Reshaping an antibody Fv against a bacterial methyltransferase

The binder covers a patch of loops and helices on a bacterial class I SAM-dependent methyltransferase, a surface mixing charged, polar and nonpolar residues.

Target: MAGPAIPERLVWTIDQLDVRPTDRLLEIGCGRGIAVSLICDRLTTGSITAIDRSPVAIKAAQARNRDHIAAGRAAFHALALADTNFAKSGFDKIFAVNVNVFWTDGTRALAAVRNMLAPPGVLHLVYQPPTARQLTTLTGKLAPALARSGFSVDEPLVVEGGTPLLCISGRIPMTAPDRRQT

Starting Fv: VH: QVQLVQSGAEVKKPGSSVKVSCKASGGTSDKQAVGWVRQAPGQGLEWVGSVLPADNEANYARKFQGRVTITADKSSNIAYMELTSLRFEDTAVYYCARDEDPDYSYYYSFGLVNMDVWGQGTTVTVSS VL: QSALTQPPSASGSPGQSVTISCTGTYNDLGDDNFVSWYQQHAGKVPKLMIFEDEERPSGVPDRFSGSKSGNTASLTVSGLQAEDEADYYCSSQYYNGTRLVFGGGTKLTVL

The two are predicted to dock like this:
Amino acid sequence: MAGPAIPERLVWTIDQLDVRPTDRLLEIGCGRGIAVSLICDRLTTGSITAIDRSPVAIKAAQARNRDHIAAGRAAFHALALADTNFAKSGFDKIFAVNVNVFWTDGTRALAAVRNMLAPPGVLHLVYQPPTARQLTTLTGKLAPALARSGFSVDEPLVVEGGTPLLCISGRIPMTAPDRRQT
Amino acid sequence: QVQLVQSGAEVKKPGSSVKVSCKASGGTSDKQAVGWVRQAPGQGLEWVGSVLPADNEANYARKFQGRVTITADKSSNIAYMELTSLRFEDTAVYYCARDEDPDYSYYYSFGLVNMDVWGQGTTVTVSS
Amino acid sequence: QSALTQPPSASGSPGQSVTISCTGTYNDLGDDNFVSWYQQHAGKVPKLMIFEDEERPSGVPDRFSGSKSGNTASLTVSGLQAEDEADYYCSSQYYNGTRLVFGGGTKLTVL
Repeated sequence: MAGPAIPERLVWTIDQLDVRPTDRLLEIGCGRGIAVSLICDRLTTGSITAIDRSPVAIKAAQARNRDHIAAGRAAFHALALADTNFAKSGFDKIFAVNVNVFWTDGTRALAAVRNMLAPPGVLHLVYQPPTARQLTTLTGKLAPALARSGFSVDEPLVVEGGTPLLCISGRIPMTAPDRRQT
Repeated sequence: QVQLVQSGAEVKKPGSSVKVSCKASGGTSDKQAVGWVRQAPGQGLEWVGSVLPADNEANYARKFQGRVTITADKSSNIAYMELTSLRFEDTAVYYCARDEDPDYSYYYSFGLVNMDVWGQGTTVTVSS
Repeated sequence: QSALTQPPSASGSPGQSVTISCTGTYNDLGDDNFVSWYQQHAGKVPKLMIFEDEERPSGVPDRFSGSKSGNTASLTVSGLQAEDEADYYCSSQYYNGTRLVFGGGTKLTVL
């Protein structure tokens, strides 16, 4: 890779997202827009919306992604998740890397995200703690929180070597209990 | 409001150890790291280390690696810093500090401490 | 010697603006680091003025502002007041909590 190093956590996250060319994505806590840039290379008719609380970060993210913005693939907003109005936007995939609110008190944040997803939609919460022991702590707090918020929780994906990584994913359940075919 | 109360001043001989306590009250959480910072007389601030009470994981400044142990007892809301093999240069005021609000940080940092709330400090004097 | 370099002193007259710099290496002030600023009056405990490069805790006046560009962080104090006379320290934390460093401090004098 000739340019500046891309954080390992973002490279890994993109692989876990399995980005489809038509996906509609939301990134929460996009920082300076590195993940958006990588995702946009995989989109054709799809799009990514990205938010971060920091106006400075958003300005840098917009500069990095100006061609993708001009092409209609990316949009950035200087907003915290709580201040968005994305309910019923119908995102296919929502993801966040190292975002604090899901760890500290995720009830309102998870409810908001659930209302932004289109069935079958998925939320990916990604964390890169400094030690592998912390993967168990994170999983033990986040997986039940997702379940209580009405998500179907996937088996956590972990990397335990040198640079530990965690992805906990929650899916919107299919709603057809009274329409089962025999 | 969160308040941090530290143990009292200590006078120690070179080569001995000191253990400083920091008790939190009011609005505490095991998800907020506790940092330890010292200030020698007439000098600046120096980070010693931090601990996250939820998993009792600690990080130490390289200068103190091997001589410091930082722990937390989340059932009592007390954090401890123990510094061994004391030298004259360890004479300082030792502070504990932490975030007042666990939601101040936008990004989860696994032990990042914004140090919004400070203890009163514990003077450790190393003298023969 | 401190990993972050600050000027030892700065001064300004009441009502003016003063900017205090904090410089270091990419490893200490780069993209994966979060900068904080602390104010310390003589004989008092430090007070957090800025965290995450630019954010103010509740109760800190908006005349205190932080920024970071390249390997340089800055604290700007506008509308300078007599009570702003204090020592000011920058700090930088690596995102995963494994490293925190302080600057050497800047004594701000209000003339």

All structures and binding changes here come from computational prediction, with nothing measured. Numbering is sequential along each chain. Binder residues are marked heavy or light; all others are the target's.

Is swapping heavy Glu57 to Asp, heavy Tyr104 to Arg and heavy Ser105 to Arg bad news for binding? Yes, predicted binding suffers badly. In the parent, heavy Glu57 forms a salt bridge with Arg133, while the other two make backbone hydrogen bonds to Arg53 and Asn100. The candidate cannot be placed reliably, so the cause is unclear.

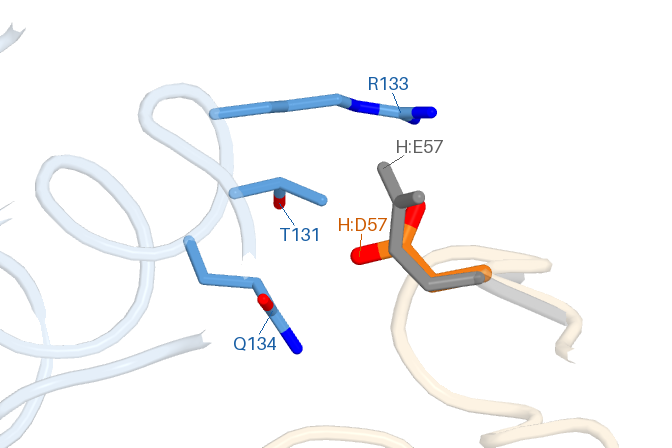
Heavy Glu57 to Asp, old side chain gray and new orange, with target Thr131, Arg133 and Gln134 in blue. These views use one predicted model apiece and draw its polar contacts as dashes; some don't hold up in repeat predictions, and the text doesn't count them.

Following heavy Tyr108 to Val, light Glu54 to Met and light Asn96 to His, how does binding compare with the parent's? It is predicted to be far worse, with no dependable bound structure. Valine may be too small to replace a ring lying against Trp103, Tyr127 and Leu138, and methionine is unlikely to keep glutamate's hydrogen bond to Ser54.

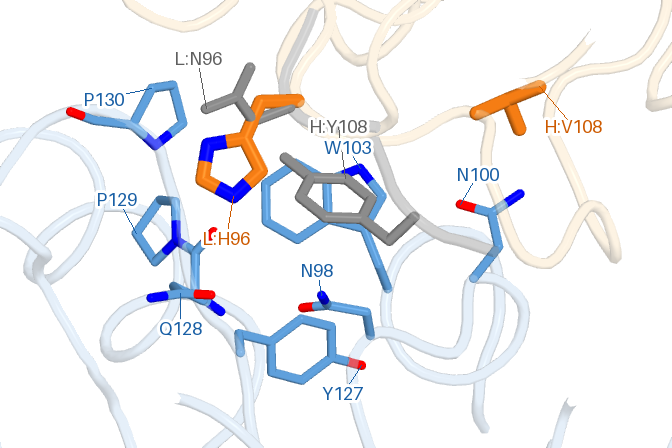
Heavy Tyr108 to Val and light Asn96 to His, with target Trp103, Tyr127 and Pro130.

Could heavy Asp55 to Leu, heavy Tyr104 to Arg, heavy Ser109 to Ala and light Glu55 to Met tighten the hold? Yes, the modelled hold is tighter, and this candidate becomes the parent. Heavy Leu55 trades a backbone hydrogen bond to Arg133 for packing against Trp103 and Thr137. Heavy Ala109 also meets Trp103, and light Met55 reaches Pro55. Covering nonpolar surface plausibly helps, though no swap is isolated.

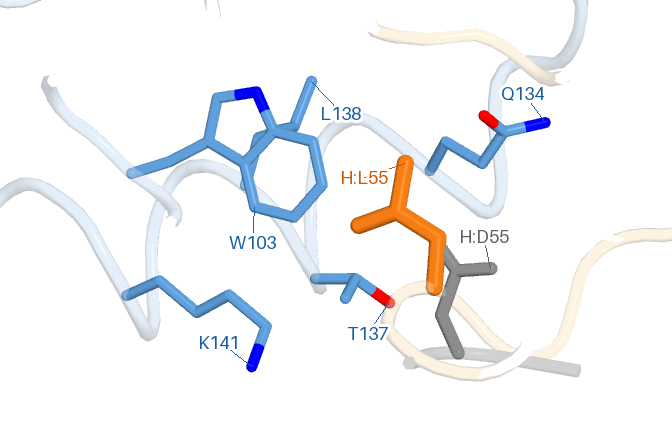
Heavy Asp55 to Leu, with target Trp103, Thr137 and Leu138.

Do heavy Ser105 to Leu, heavy Ala109 to Val and light Thr98 to Met class as affinity-enhancing, affinity-reducing or neutral? Neutral in the prediction, so the parent stays. Heavy Val109 meets Asn98 and Asn100 instead of Trp103, perhaps offsetting heavy Leu105's lost bond to Asn100 and light Met98's fainter contact with Pro130.

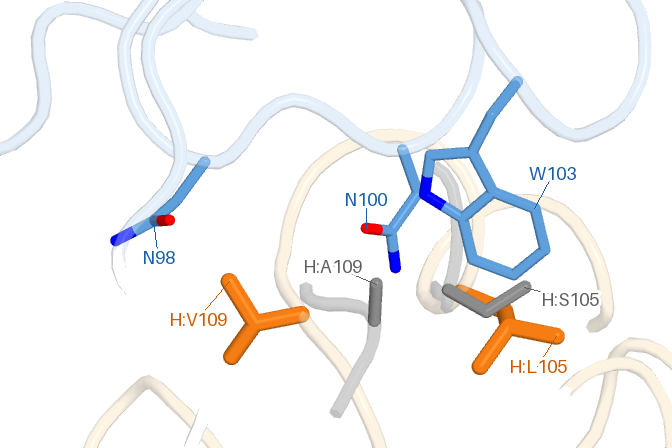
Heavy Ala109 to Val and heavy Ser105 to Leu, with target Asn98, Asn100 and Trp103.

Are heavy Leu55 to Met, heavy Asp103 to His and heavy Phe110 to Gln expected to increase affinity? No, little change is expected, and the parent stays. Glutamine gives up the ring's broad contact with Tyr127 through Pro130, and histidine loses a backbone bond to Arg53. Methionine adds Gln134 and Leu138, which may compensate.

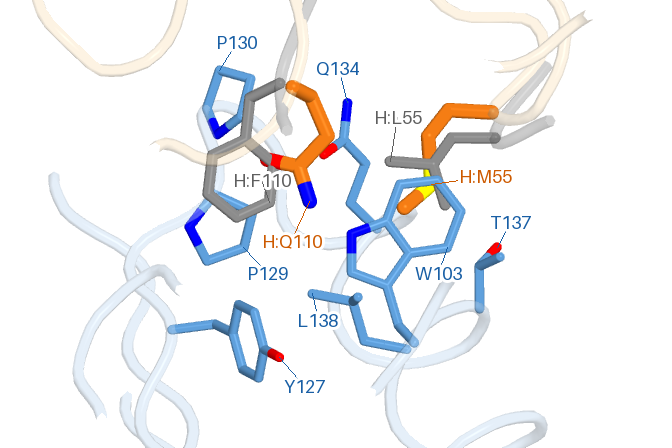
Heavy Phe110 to Gln and heavy Leu55 to Met, with target Trp103, Pro130, Gln134 and Leu138.

Do heavy Glu57 to Arg, heavy Asp103 to Thr, heavy Ala109 to Val and heavy Phe110 to Trp spell trouble? Yes, predicted binding falls sharply. Arginine might repel Arg133 and tryptophan might crowd the surface around Pro129, but without a trustworthy pose these remain guesses.

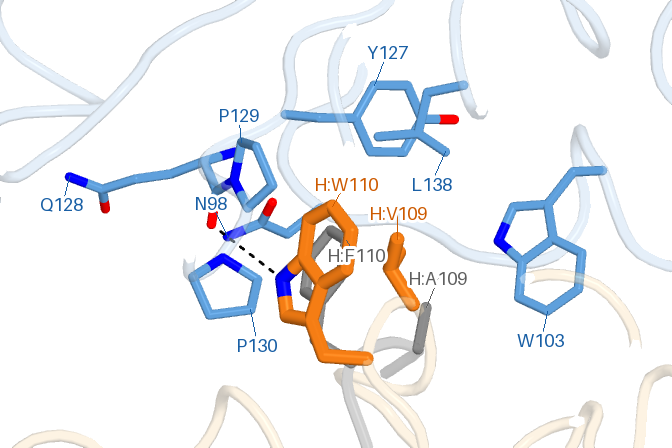
Heavy Phe110 to Trp and heavy Ala109 to Val, with target Trp103, Tyr127 and Pro129.

How does a candidate with heavy Val34 to Ile, light Asn96 to Ser and light Thr98 to Val compare? It is predicted to bind better and becomes the parent. Light Ser96 leaves Pro130, light Val98 keeps that contact, and heavy Ile34 stays off the target. The benefit may be indirect, since light Asp31 and light Asn33 gain backbone hydrogen bonds to Arg32.

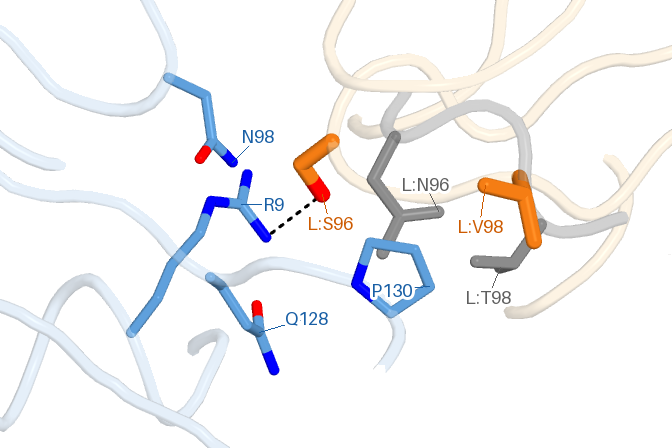
Light Asn96 to Ser and light Thr98 to Val, with target Asn98, Gln128 and Pro130.

Could heavy Glu57 to Asp, light Asp31 to Glu and light Ser96 to Asn give a firmer grip? No, the computed grip loosens. Heavy Asp57 hydrogen-bonds to Thr131 and Gln134 but lacks the Arg133 salt bridge. Light Glu31 still pairs with Arg64, yet both recently gained backbone bonds to Arg32 disappear. Either loss could matter.

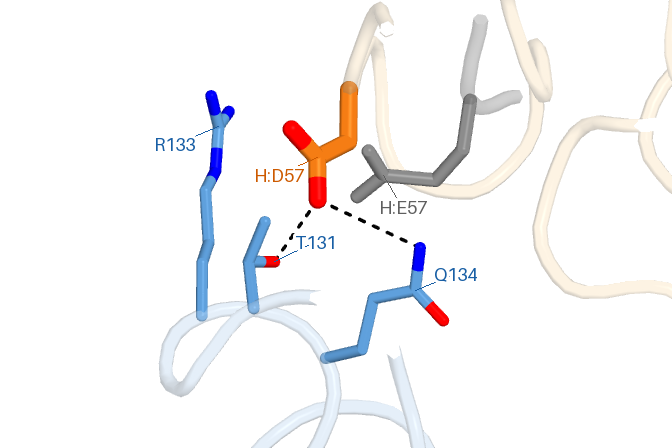
Heavy Glu57 to Asp, with target Thr131, Arg133 and Gln134.

Is the combination of heavy Glu57 to Asp, heavy Leu112 to Pro and light Tyr94 to Gln enhancing, reducing or neutral? It enhances predicted affinity and is carried forward. This time heavy Asp57 bonds to Thr131 while keeping the Arg133 salt bridge. Neither of the other new residues holds a steady target contact, though they may reshape their loops. The shorter acid's value seems to depend on its company.

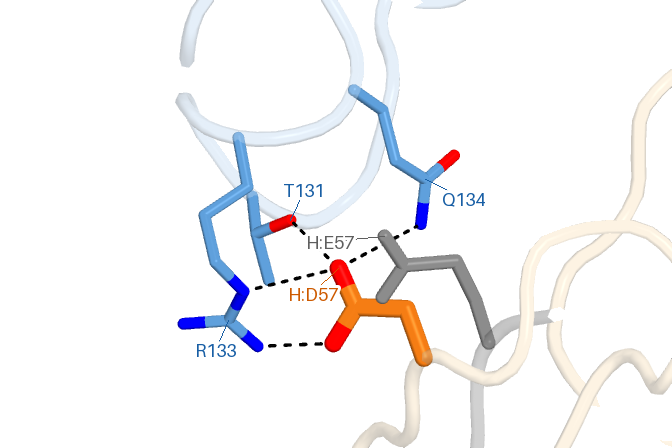
Heavy Glu57 to Asp, beside target Thr131, Arg133 and Gln134.

Should heavy Tyr107 to Ser, heavy Phe110 to Leu and light Asp31 to Glu raise affinity? No, a decrease is expected. Heavy Ser107 meets Arg53 instead of Gly29, heavy Leu110 shifts to Trp103 and Pro129, and light Glu31 keeps its partners. Heavy Ser105 and heavy Tyr106 lose backbone bonds to Asn100, suggesting that removing two rings unsettles the heavy CDR3 loop.

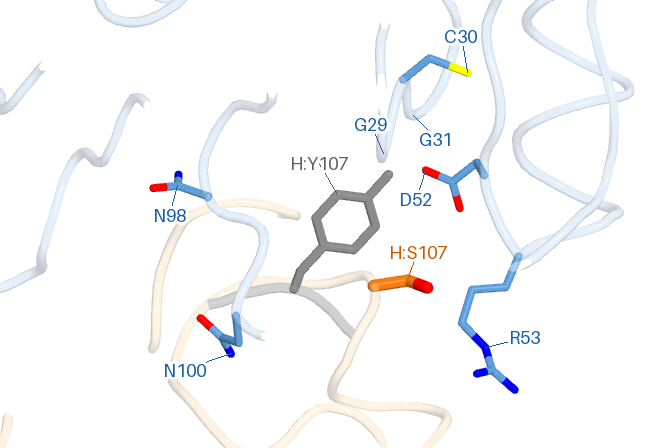
Heavy Tyr107 to Ser, with target Gly29, Arg53 and Asn100.

Does binding suffer with heavy Arg104 to Gly, heavy Tyr106 to Phe, heavy Tyr107 to Trp and light Tyr26 to Ile? Yes, the prediction worsens. Tryptophan leaves Gly29 for Arg53, Val99 and Val101, but heavy Ser105 and heavy Tyr108 lose backbone bonds to Asn100, and light Ile26 only grazes Pro4. The extra packing apparently cannot repay these losses.

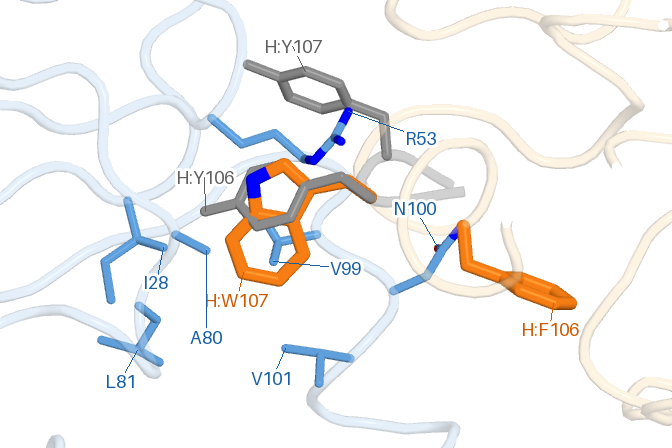
Heavy Tyr107 to Trp and heavy Tyr106 to Phe, with target Arg53, Asn100 and Val101.

After heavy Asp57 to Tyr, heavy Ser105 to Ile, heavy Tyr108 to Phe and light Asn33 to Trp, how does the binder fare? It is modelled to bind worse than the parent, in a shifted pose. Heavy Phe108 packs widely, but heavy Tyr57 forfeits the links to Thr131 and Arg133, light Trp33 releases Arg32, and light Asp31 loses Arg64. These polar losses probably outweigh the packing.

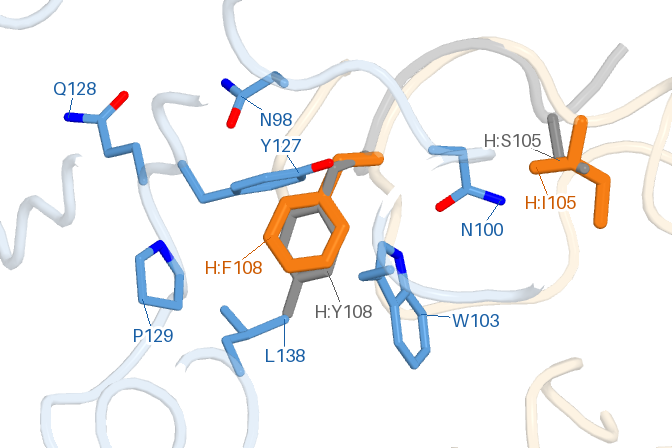
Heavy Tyr108 to Phe and heavy Ser105 to Ile, with target Asn100, Trp103 and Tyr127.

Might heavy Phe110 to Leu, light Asp32 to Asn and light Tyr95 to Arg strengthen the hold? No, the predicted hold is far looser. Neutral light Asn32 loses the Arg9 salt bridge, and light Arg95 puts positive charge near Arg32 in place of a ring resting on Gly31. Both seem ill suited to this arginine-rich surface. Heavy Leu110 also loses Gln134.

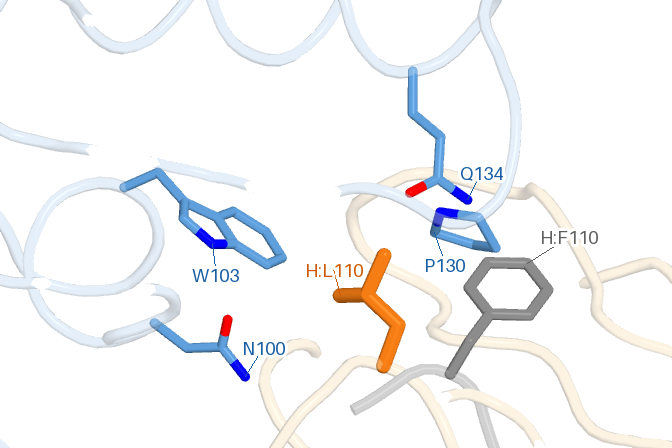
Heavy Phe110 to Leu, with target Trp103, Pro130 and Gln134.

Do heavy Lys31 to Pro, heavy Phe110 to Leu, light Asp31 to Asn and light Tyr95 to His enhance, reduce or preserve affinity? They greatly reduce computed affinity. Light His95 finds hydrogen bonds to Arg9 and Asn98, but light Asn31 loses Arg32 and Arg64, heavy Pro31 leaves Thr104, and heavy Leu110 again misses Gln134. Removing a paired acid is one plausible cause.

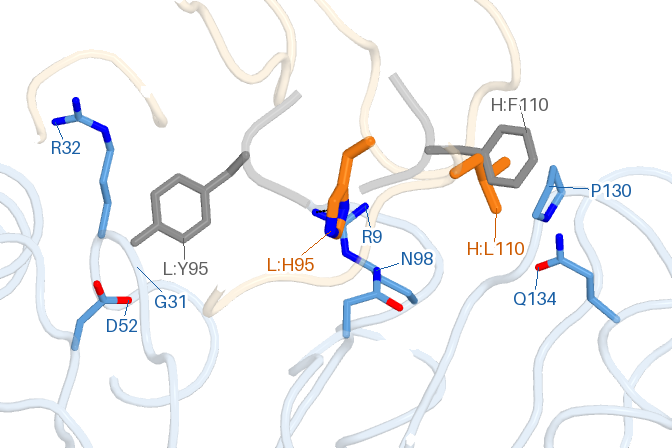
Heavy Phe110 to Leu and light Tyr95 to His, with target Arg9, Asn98 and Pro130.

Are heavy Leu52 to Ile, heavy Ala58 to Gly, heavy Ser105 to Arg and heavy Asn114 to Asp expected to increase affinity? Yes, an increase is expected, and the swaps are kept. Heavy Arg105 exchanges a backbone bond to Asn100 for packing against Thr104, while the other three make little or no contact. Small adjustments may contribute, as heavy Asp57 gains a backbone bond to Gln134, heavy Phe110 regains Gln128 and light Tyr95 reaches Asp52.

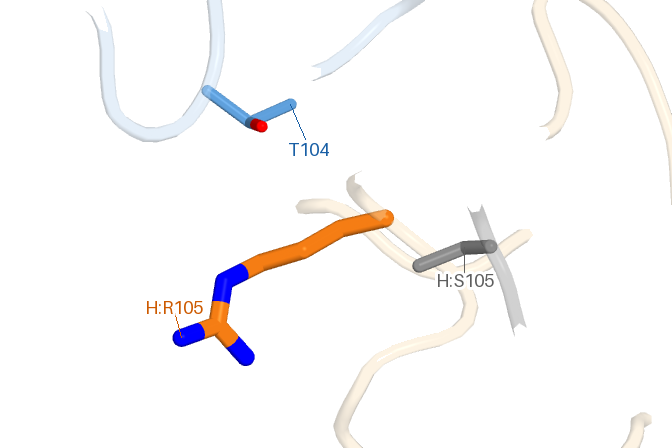
Heavy Ser105 to Arg, with target Thr104.

That candidate is the best overall, predicted to bind far better than the start, with a confidently modelled interface.

Final Fv: VH: QVQLVQSGAEVKKPGSSVKVSCKASGGTSDKQAIGWVRQAPGQGLEWVGSVIPALNDGNYARKFQGRVTITADKSSNIAYMELTSLRFEDTAVYYCARDEDPDRRYYYAFGPVDMDVWGQGTTVTVSS VL: QSALTQPPSASGSPGQSVTISCTGTYNDLGDDNFVSWYQQHAGKVPKLMIFEDEMRPSGVPDRFSGSKSGNTASLTVSGLQAEDEADYYCSSQQYSGVRLVFGGGTKLTVL

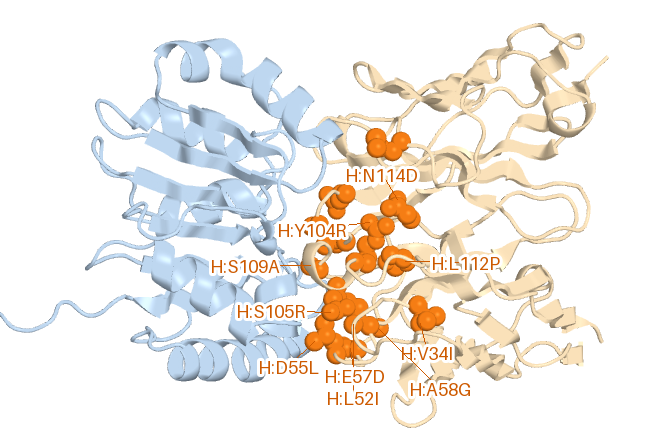
The final complex, target pale blue and binder pale orange, with side chains that differ from the start as orange spheres.

The predictions favor acids facing the target's arginines: light Asp31 at Arg64, light Asp32 at Arg9, light Glu52 at Arg53 and light Asp53 at Arg32, with heavy Asp57 bonding to Thr131 beside Arg133. They favor nonpolar heavy Leu55 against Trp103, small heavy Ala109 by Asn98, and light Tyr95 over Gly29 and Gly31. Heavy CDR3 does best with tyrosines at 106 to 108, backbone bonds around Asn100, and heavy Phe110 along Tyr127 through Pro130, although glutamine there is tolerated in one combination.

They disfavor combinations that neutralize the paired acids, resize those rings or break the backbone bonds to Arg32. Each preference is inferred from grouped swaps, and context matters: all three swaps of the poorly performing first candidate appear in the best design.